The starting design was a 91-residue minibinder that lay with its first and third helices against the target, a DUF5640 domain-containing protein from Zunongwangia. All structures and changes in binding described here were computed, not measured.

Target sequence: MKKLFFCLGILLFFLTTSCNSDDGYDADPDLETRRKWLVNENEWKFSGLNFIDVNESDPAIIANLEQQLKNSLEQNVYIFNEDGTGSLIARQNRYAFNFKVSETEITLTGGIQDVWNGYDIDNGALTFFTKGESYISGKNLSYAVRLTYK

Starting binder: SESKEFLKFMEEVIDDLDFFVDDAKKAAAVFNPDELIFELKEIKEQAEELKEEIEEFAEKNPDDEEEAEFLMDLAENVEYQAKKFLKKLKQ

The binder's first helix ran from the target's helical Asn71 and Ser72, past a loop bearing Arg91 and Asn93, to the strand residues Tyr95 and Gln113. Its third helix covered the target's Asn64, Gln67 and Gln68 and the stretch from Glu133 to Ser137. Each round applied one or more swaps to the incumbent, the best design so far.

## Round 1: Position 15

Carrying Asp15Val, the binder was predicted to bind better than the starting design. In the first helix, aspartate had hydrogen-bonded to the target's Asn71, whereas valine only grazed its Arg91. Partly burying a carboxylate costs favorable interactions with water, and that bond may not have repaid the cost. Val15 was kept.

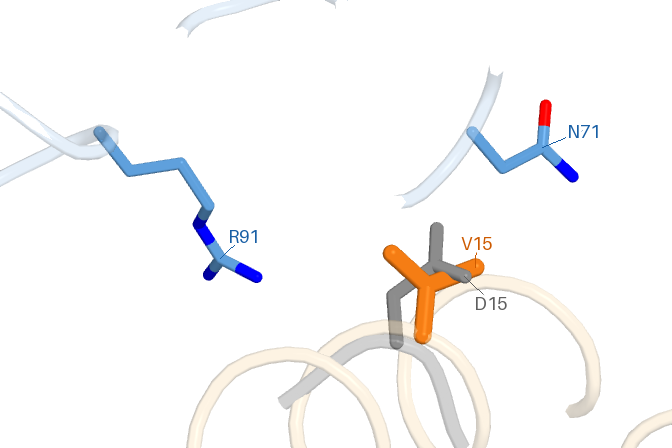
Asp15Val beside the target's Asn71 and Arg91, with the old side chain gray, the new one orange and target residues blue. Throughout, dashed lines are the polar contacts of just the one model drawn; the text counts only contacts that most of the models share.

## Round 2: Positions 31 and 70

With Phe31Leu and Phe70Tyr, predicted binding deteriorated sharply. Loop residue 31 lost its faint contact with the target's Tyr95, and the binder's Val30 also left that ring. In the third helix, Tyr70 retained phenylalanine's contacts with the target's Asn64, Gln67 and Gln68 and added a hydrogen bond to Asn71. Loosening around Tyr95 may have mattered, but neither swap was tested alone. Both were dropped.

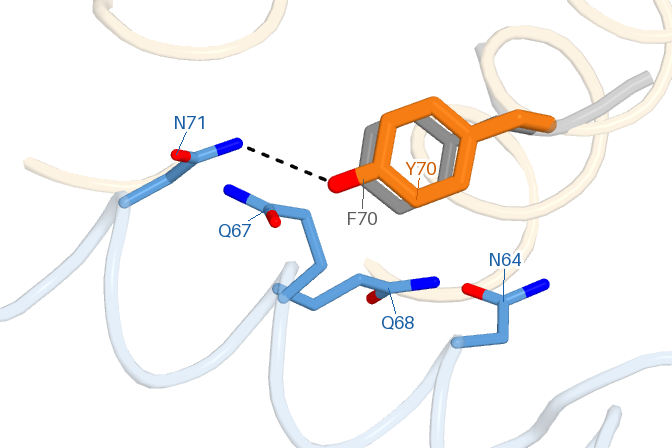
Phe70Tyr with the target's Asn64, Gln67, Gln68 and Asn71.

## Round 3: Position 74

Applied to the incumbent, Leu74Val was neutral for predicted binding. The shorter third-helix side chain still rested against the target's Gln68, suggesting that leucine's extra reach was unnecessary. The binder's Asp73 lost contact with the target's Ile136 and Ser137 at no evident net cost. The incumbent stayed.

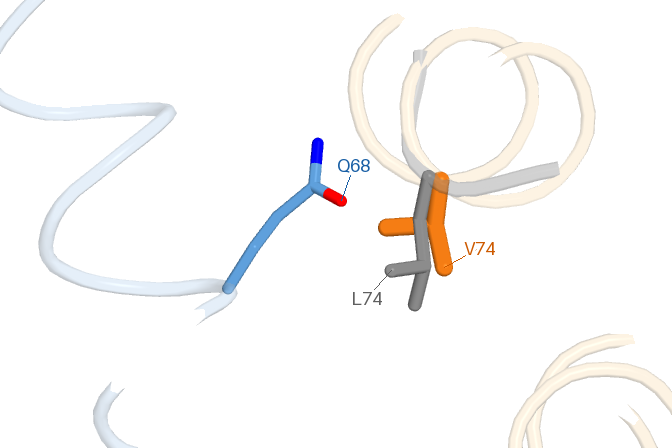
Leu74Val beside the target's Gln68.

## Round 4: Positions 27 and 81

Carrying Ala27Ser and Gln81Phe, the binder was predicted to bind far worse. Ala27, in the first helix, had sat against the target's Tyr95, and Gln81, in the third, had hydrogen-bonded to the backbone of its Glu133. The variant could not be placed reliably on the target, leaving its contacts unknown. A hydroxyl in a nonpolar contact or a ring unable to make glutamine's bond could each have hurt. The pair was discarded.

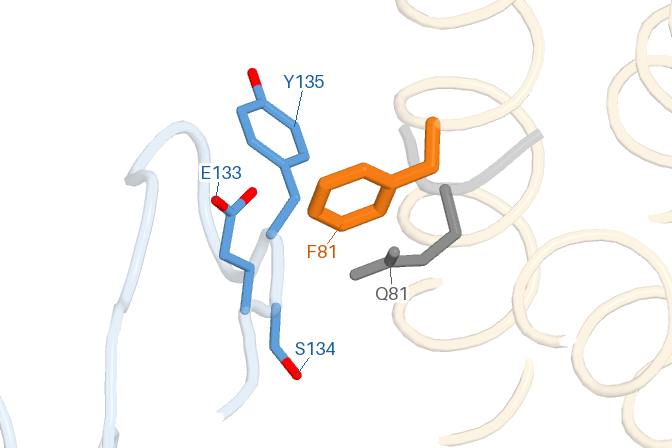
Gln81Phe with the target's Glu133, Ser134 and Tyr135.

## Round 5: Positions 23 and 80

With Asp23Glu and Tyr80Trp, predicted binding improved. In the first helix, the longer Glu23 preserved hydrogen bonds to the target's Asn93 and Tyr95 and also reached Ala90. In the third, Trp80 gave up tyrosine's hydrogen bond to the target's Glu133 but lay across Glu133, Ser134 and Tyr135. Either side chain could have helped by covering more surface, and both were carried forward.

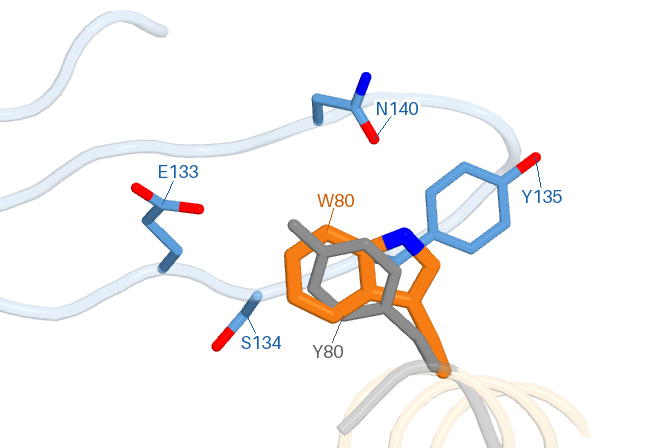
Tyr80Trp with the target's Glu133, Ser134, Tyr135 and Asn140.

## Round 6: Position 19

Applied to the incumbent, Phe19Val favored binding in the prediction. This first-helix residue still met the target's Ser72 and Arg91 but no longer reached Gln75. Nearby, the binder's Val15 settled against Arg91 and its Asp16 hydrogen-bonded to the target's Gln92, although its Asp22 lost a bond to Ser72. Removing the bulky ring may have let the helix sit closer to the loop. Val19 was adopted.

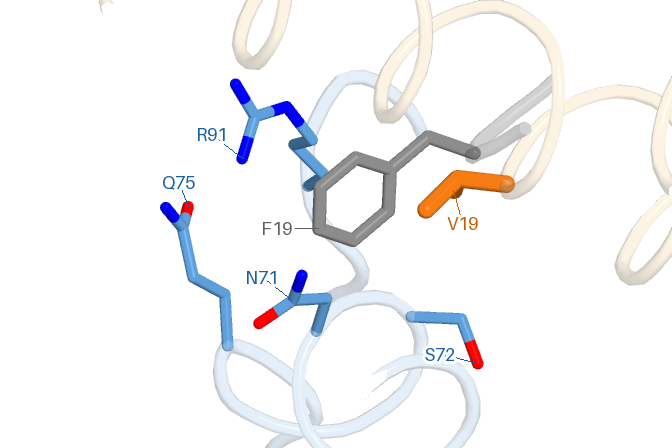
Phe19Val among the target's Asn71, Ser72, Gln75 and Arg91.

## Round 7: Position 76

Carrying Glu76Arg, the binder was predicted to bind worse. Glutamate in the third helix had leaned on the target's Tyr135, which arginine hardly reached. New hydrogen bonds from the binder's Asp73 to the target's Ser137 did not compensate. The weakened ring contact or the reversed charge could have been responsible, and Glu76 remained.

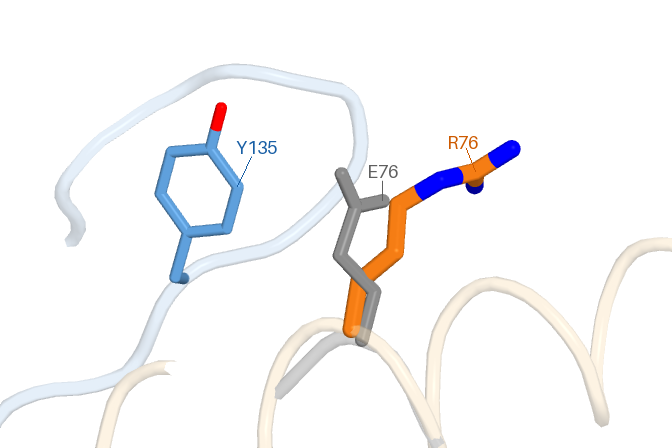
Glu76Arg beside the target's Tyr135.

## Round 8: Position 70

With Phe70Ile, predicted binding held steady. Phenylalanine had covered the target's Asn64, Gln67 and Gln68, while isoleucine merely brushed Asn64. Contacts elsewhere were both gained and lost, including a new hydrogen bond from the binder's Asp18 to the target's Ser72. The ring therefore appeared dispensable, but the swap offered no advantage and was not kept.

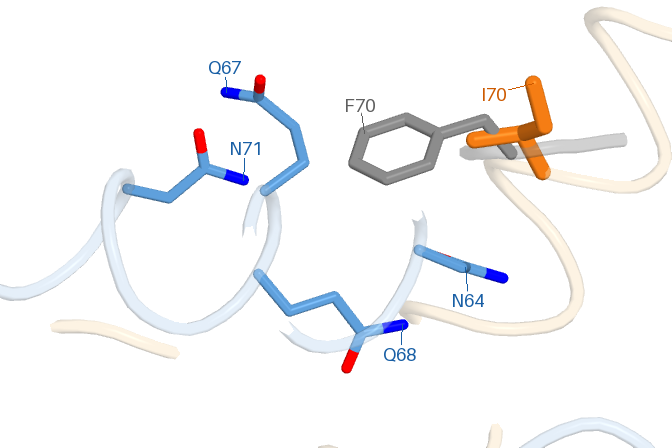
Phe70Ile with the target's Asn64, Gln67, Gln68 and Asn71.

## Round 9: Position 30

Applied to the incumbent, Val30Ser left predicted binding about the same. At the end of the first helix, valine had rested on the target's Gly111, and serine hydrogen-bonded to that residue's backbone instead. Glycine leaves its backbone accessible, which may explain why either chemistry served. Val30 stayed.

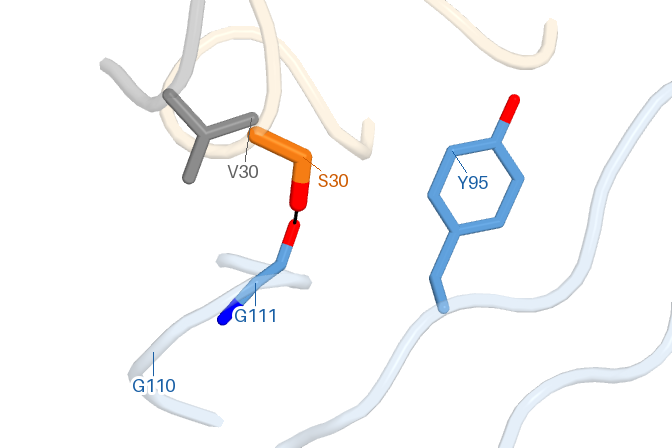
Val30Ser near the target's Tyr95, Gly110 and Gly111.

## Round 10: Positions 11 and 12

Carrying Glu11Asp and Glu12Leu, the binder was expected to bind like the incumbent. Both first-helix positions were peripheral. Residue 11 skimmed the target's Asn71 before and after, while residue 12 went from a faint contact with its Arg91 to a backbone hydrogen bond. The binder's Val15 and Val19 gained contact with the target's Gln75, but its Asp16 let go of Gln92, perhaps an even exchange. Neither swap was kept.

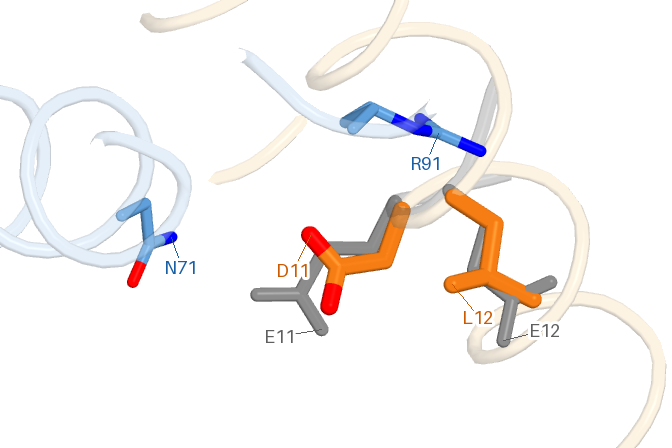
Glu11Asp and Glu12Leu near the target's Asn71 and Arg91.

## Round 11: Positions 80 and 81

With Trp80Tyr and Gln81Lys, predicted binding fell steeply. Tyr80 hydrogen-bonded to the target's Asn140 but no longer covered Glu133, and Lys81 lost glutamine's bond to the Glu133 backbone. Despite its opposite charge, lysine scarcely met that glutamate. Both swaps loosened the hold on the same target residue, a plausible cause that could not be assigned to either alone. The incumbent stood.

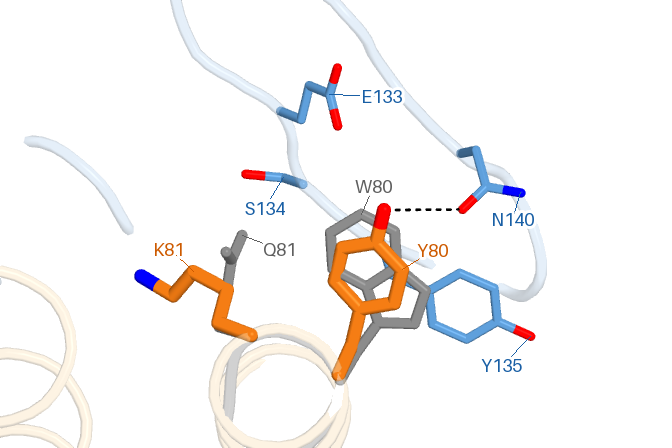
Trp80Tyr and Gln81Lys with the target's Glu133, Ser134, Tyr135 and Asn140.

## Round 12: Positions 15 and 74

Applied to the incumbent, Val15Asp and Leu74Asn strongly disfavored predicted binding. Residue 15 stayed against the target's Asn71 but left Arg91, and the binder's Asp16 lost Gln92. Asn74 added a hydrogen bond to the target's Gln68, while the binder's Phe70 slipped off that residue. Round 1 suggested that Asp15 bore some of the cost, but a polar residue at 74 may also have contributed. Both were rejected.

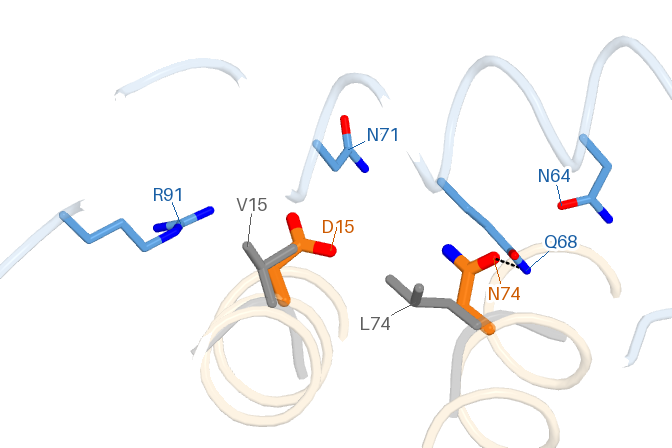
Val15Asp and Leu74Asn with the target's Asn64, Gln68, Asn71 and Arg91.

## Round 13: Positions 26 and 74

Carrying Lys26Leu and Leu74Val, the binder was predicted to bind better. In the first helix, residue 26 retained its backbone hydrogen bond to the target's Gln113, while its side chain shifted from Ile112 to Asp114. Val74 stayed against the target's Gln68, and the binder's Asp22 regained its bond to Ser72. Because Leu74Val alone had been neutral in an earlier background, Leu26 was the likelier contributor, perhaps being easier to bury than lysine. Both were retained.

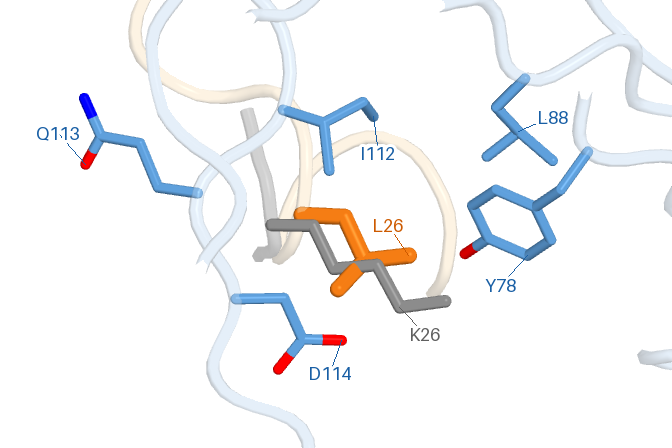
Lys26Leu with the target's Tyr78, Leu88, Ile112, Gln113 and Asp114.

## Round 14: Position 19

With Val19Ala, predicted binding was essentially unchanged. Alanine maintained contact with the target's Arg91 but not Ser72, and the binder's Asp16 lost its hydrogen bond to Gln92. Together with round 6, this suggested that avoiding bulk here mattered more than filling the site. Val19 stayed.

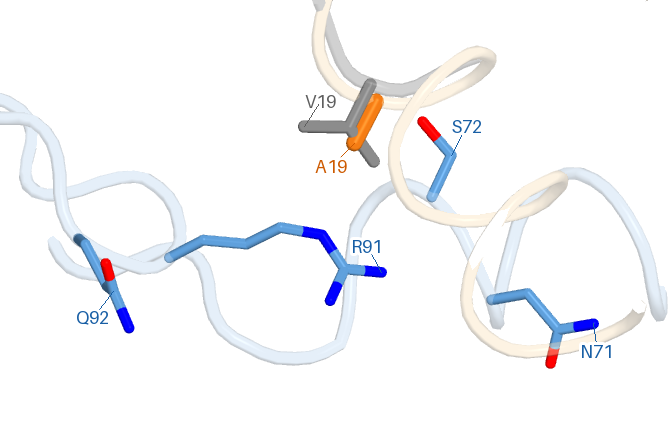
Val19Ala among the target's Asn71, Ser72, Arg91 and Gln92.

## Round 15: Positions 18 and 22

Applied to the incumbent, Asp18Ala and Asp22Ile were neutral for predicted binding. Asp18 had only skirted the target's Gln68 and Ser72, and Asp22 had hydrogen-bonded to Ser72. Both first-helix replacements just grazed that serine, so its bond appeared expendable, possibly offset by new contacts from the binder's Val15 to the target's Asn71 and Val19 to Gln92. The pair was not adopted.

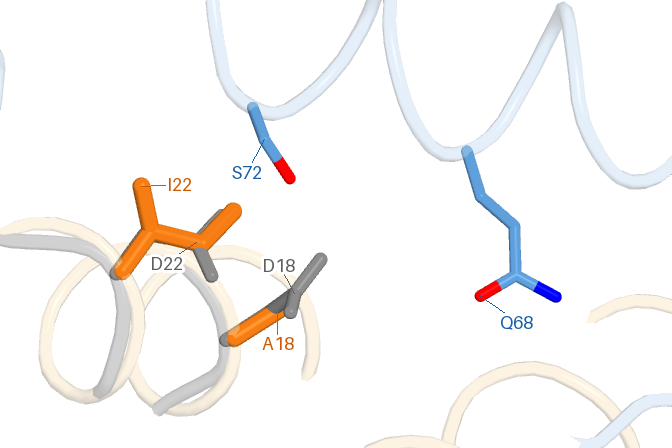
Asp18Ala and Asp22Ile beside the target's Gln68 and Ser72.

## Round 16: Position 15

Carrying Val15Ile, the binder was expected to bind much like the incumbent. Isoleucine preserved valine's contact with the target's Arg91 and extended to Asn71. Either branched, nonpolar side chain seemed to suit the site, and Val15 remained.

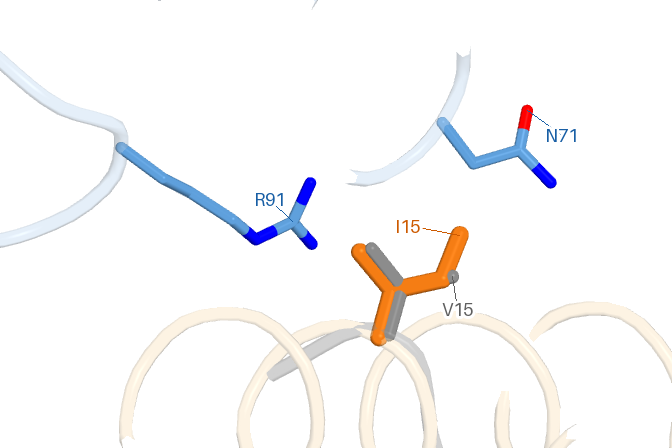
Val15Ile beside the target's Asn71 and Arg91.

## The resulting design

The best design came from round 13 and carried Asp15Val, Phe19Val, Asp23Glu, Lys26Leu, Leu74Val and Tyr80Trp. Its interface was modelled with confidence, and it was predicted to bind far better than the starting design.

Final binder: SESKEFLKFMEEVIVDLDVFVDEAKLAAAVFNPDELIFELKEIKEQAEELKEEIEEFAEKNPDDEEEAEFLMDVAENVEWQAKKFLKKLKQ

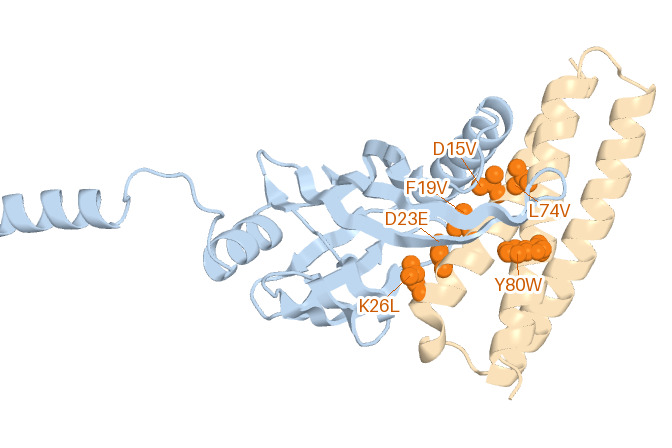
The whole final complex, with the target pale blue, the binder pale orange and side chains that differ from the start as orange spheres.

Along the first helix, the predictions favored modest nonpolar side chains beside the target's Arg91: valine or isoleucine at binder position 15, and valine or alanine at 19. The binder's Asp16 supplied a salt bridge to that arginine, its Glu23 hydrogen-bonded to the adjoining loop and Tyr95, and its Ala27 rested on the Tyr95 ring. Leucine appeared to suit position 26, beside the target's Gln113 and Asp114.

Along the third helix, the favored arrangement placed leucine or valine at 74 against the target's Gln68 and glutamate at 76 against its Tyr135. The binder's Trp80, Gln81 and Lys84 held the target's Glu133 through surface contact, a backbone hydrogen bond and a salt bridge, respectively. The binder's Asn77, never varied, linked the two target patches.

The predictions argued against aspartate at binder position 15, phenylalanine at 19 and arginine at 76. They also advised caution with Ser27, Leu31, Tyr70, Asn74 and any replacement of Gln81, although these fared badly only in pairs. Overall, they favored well-fitted side chains and an intact hold around the target's Arg91, Tyr95 and Glu133 over simply adding hydrogen bonds.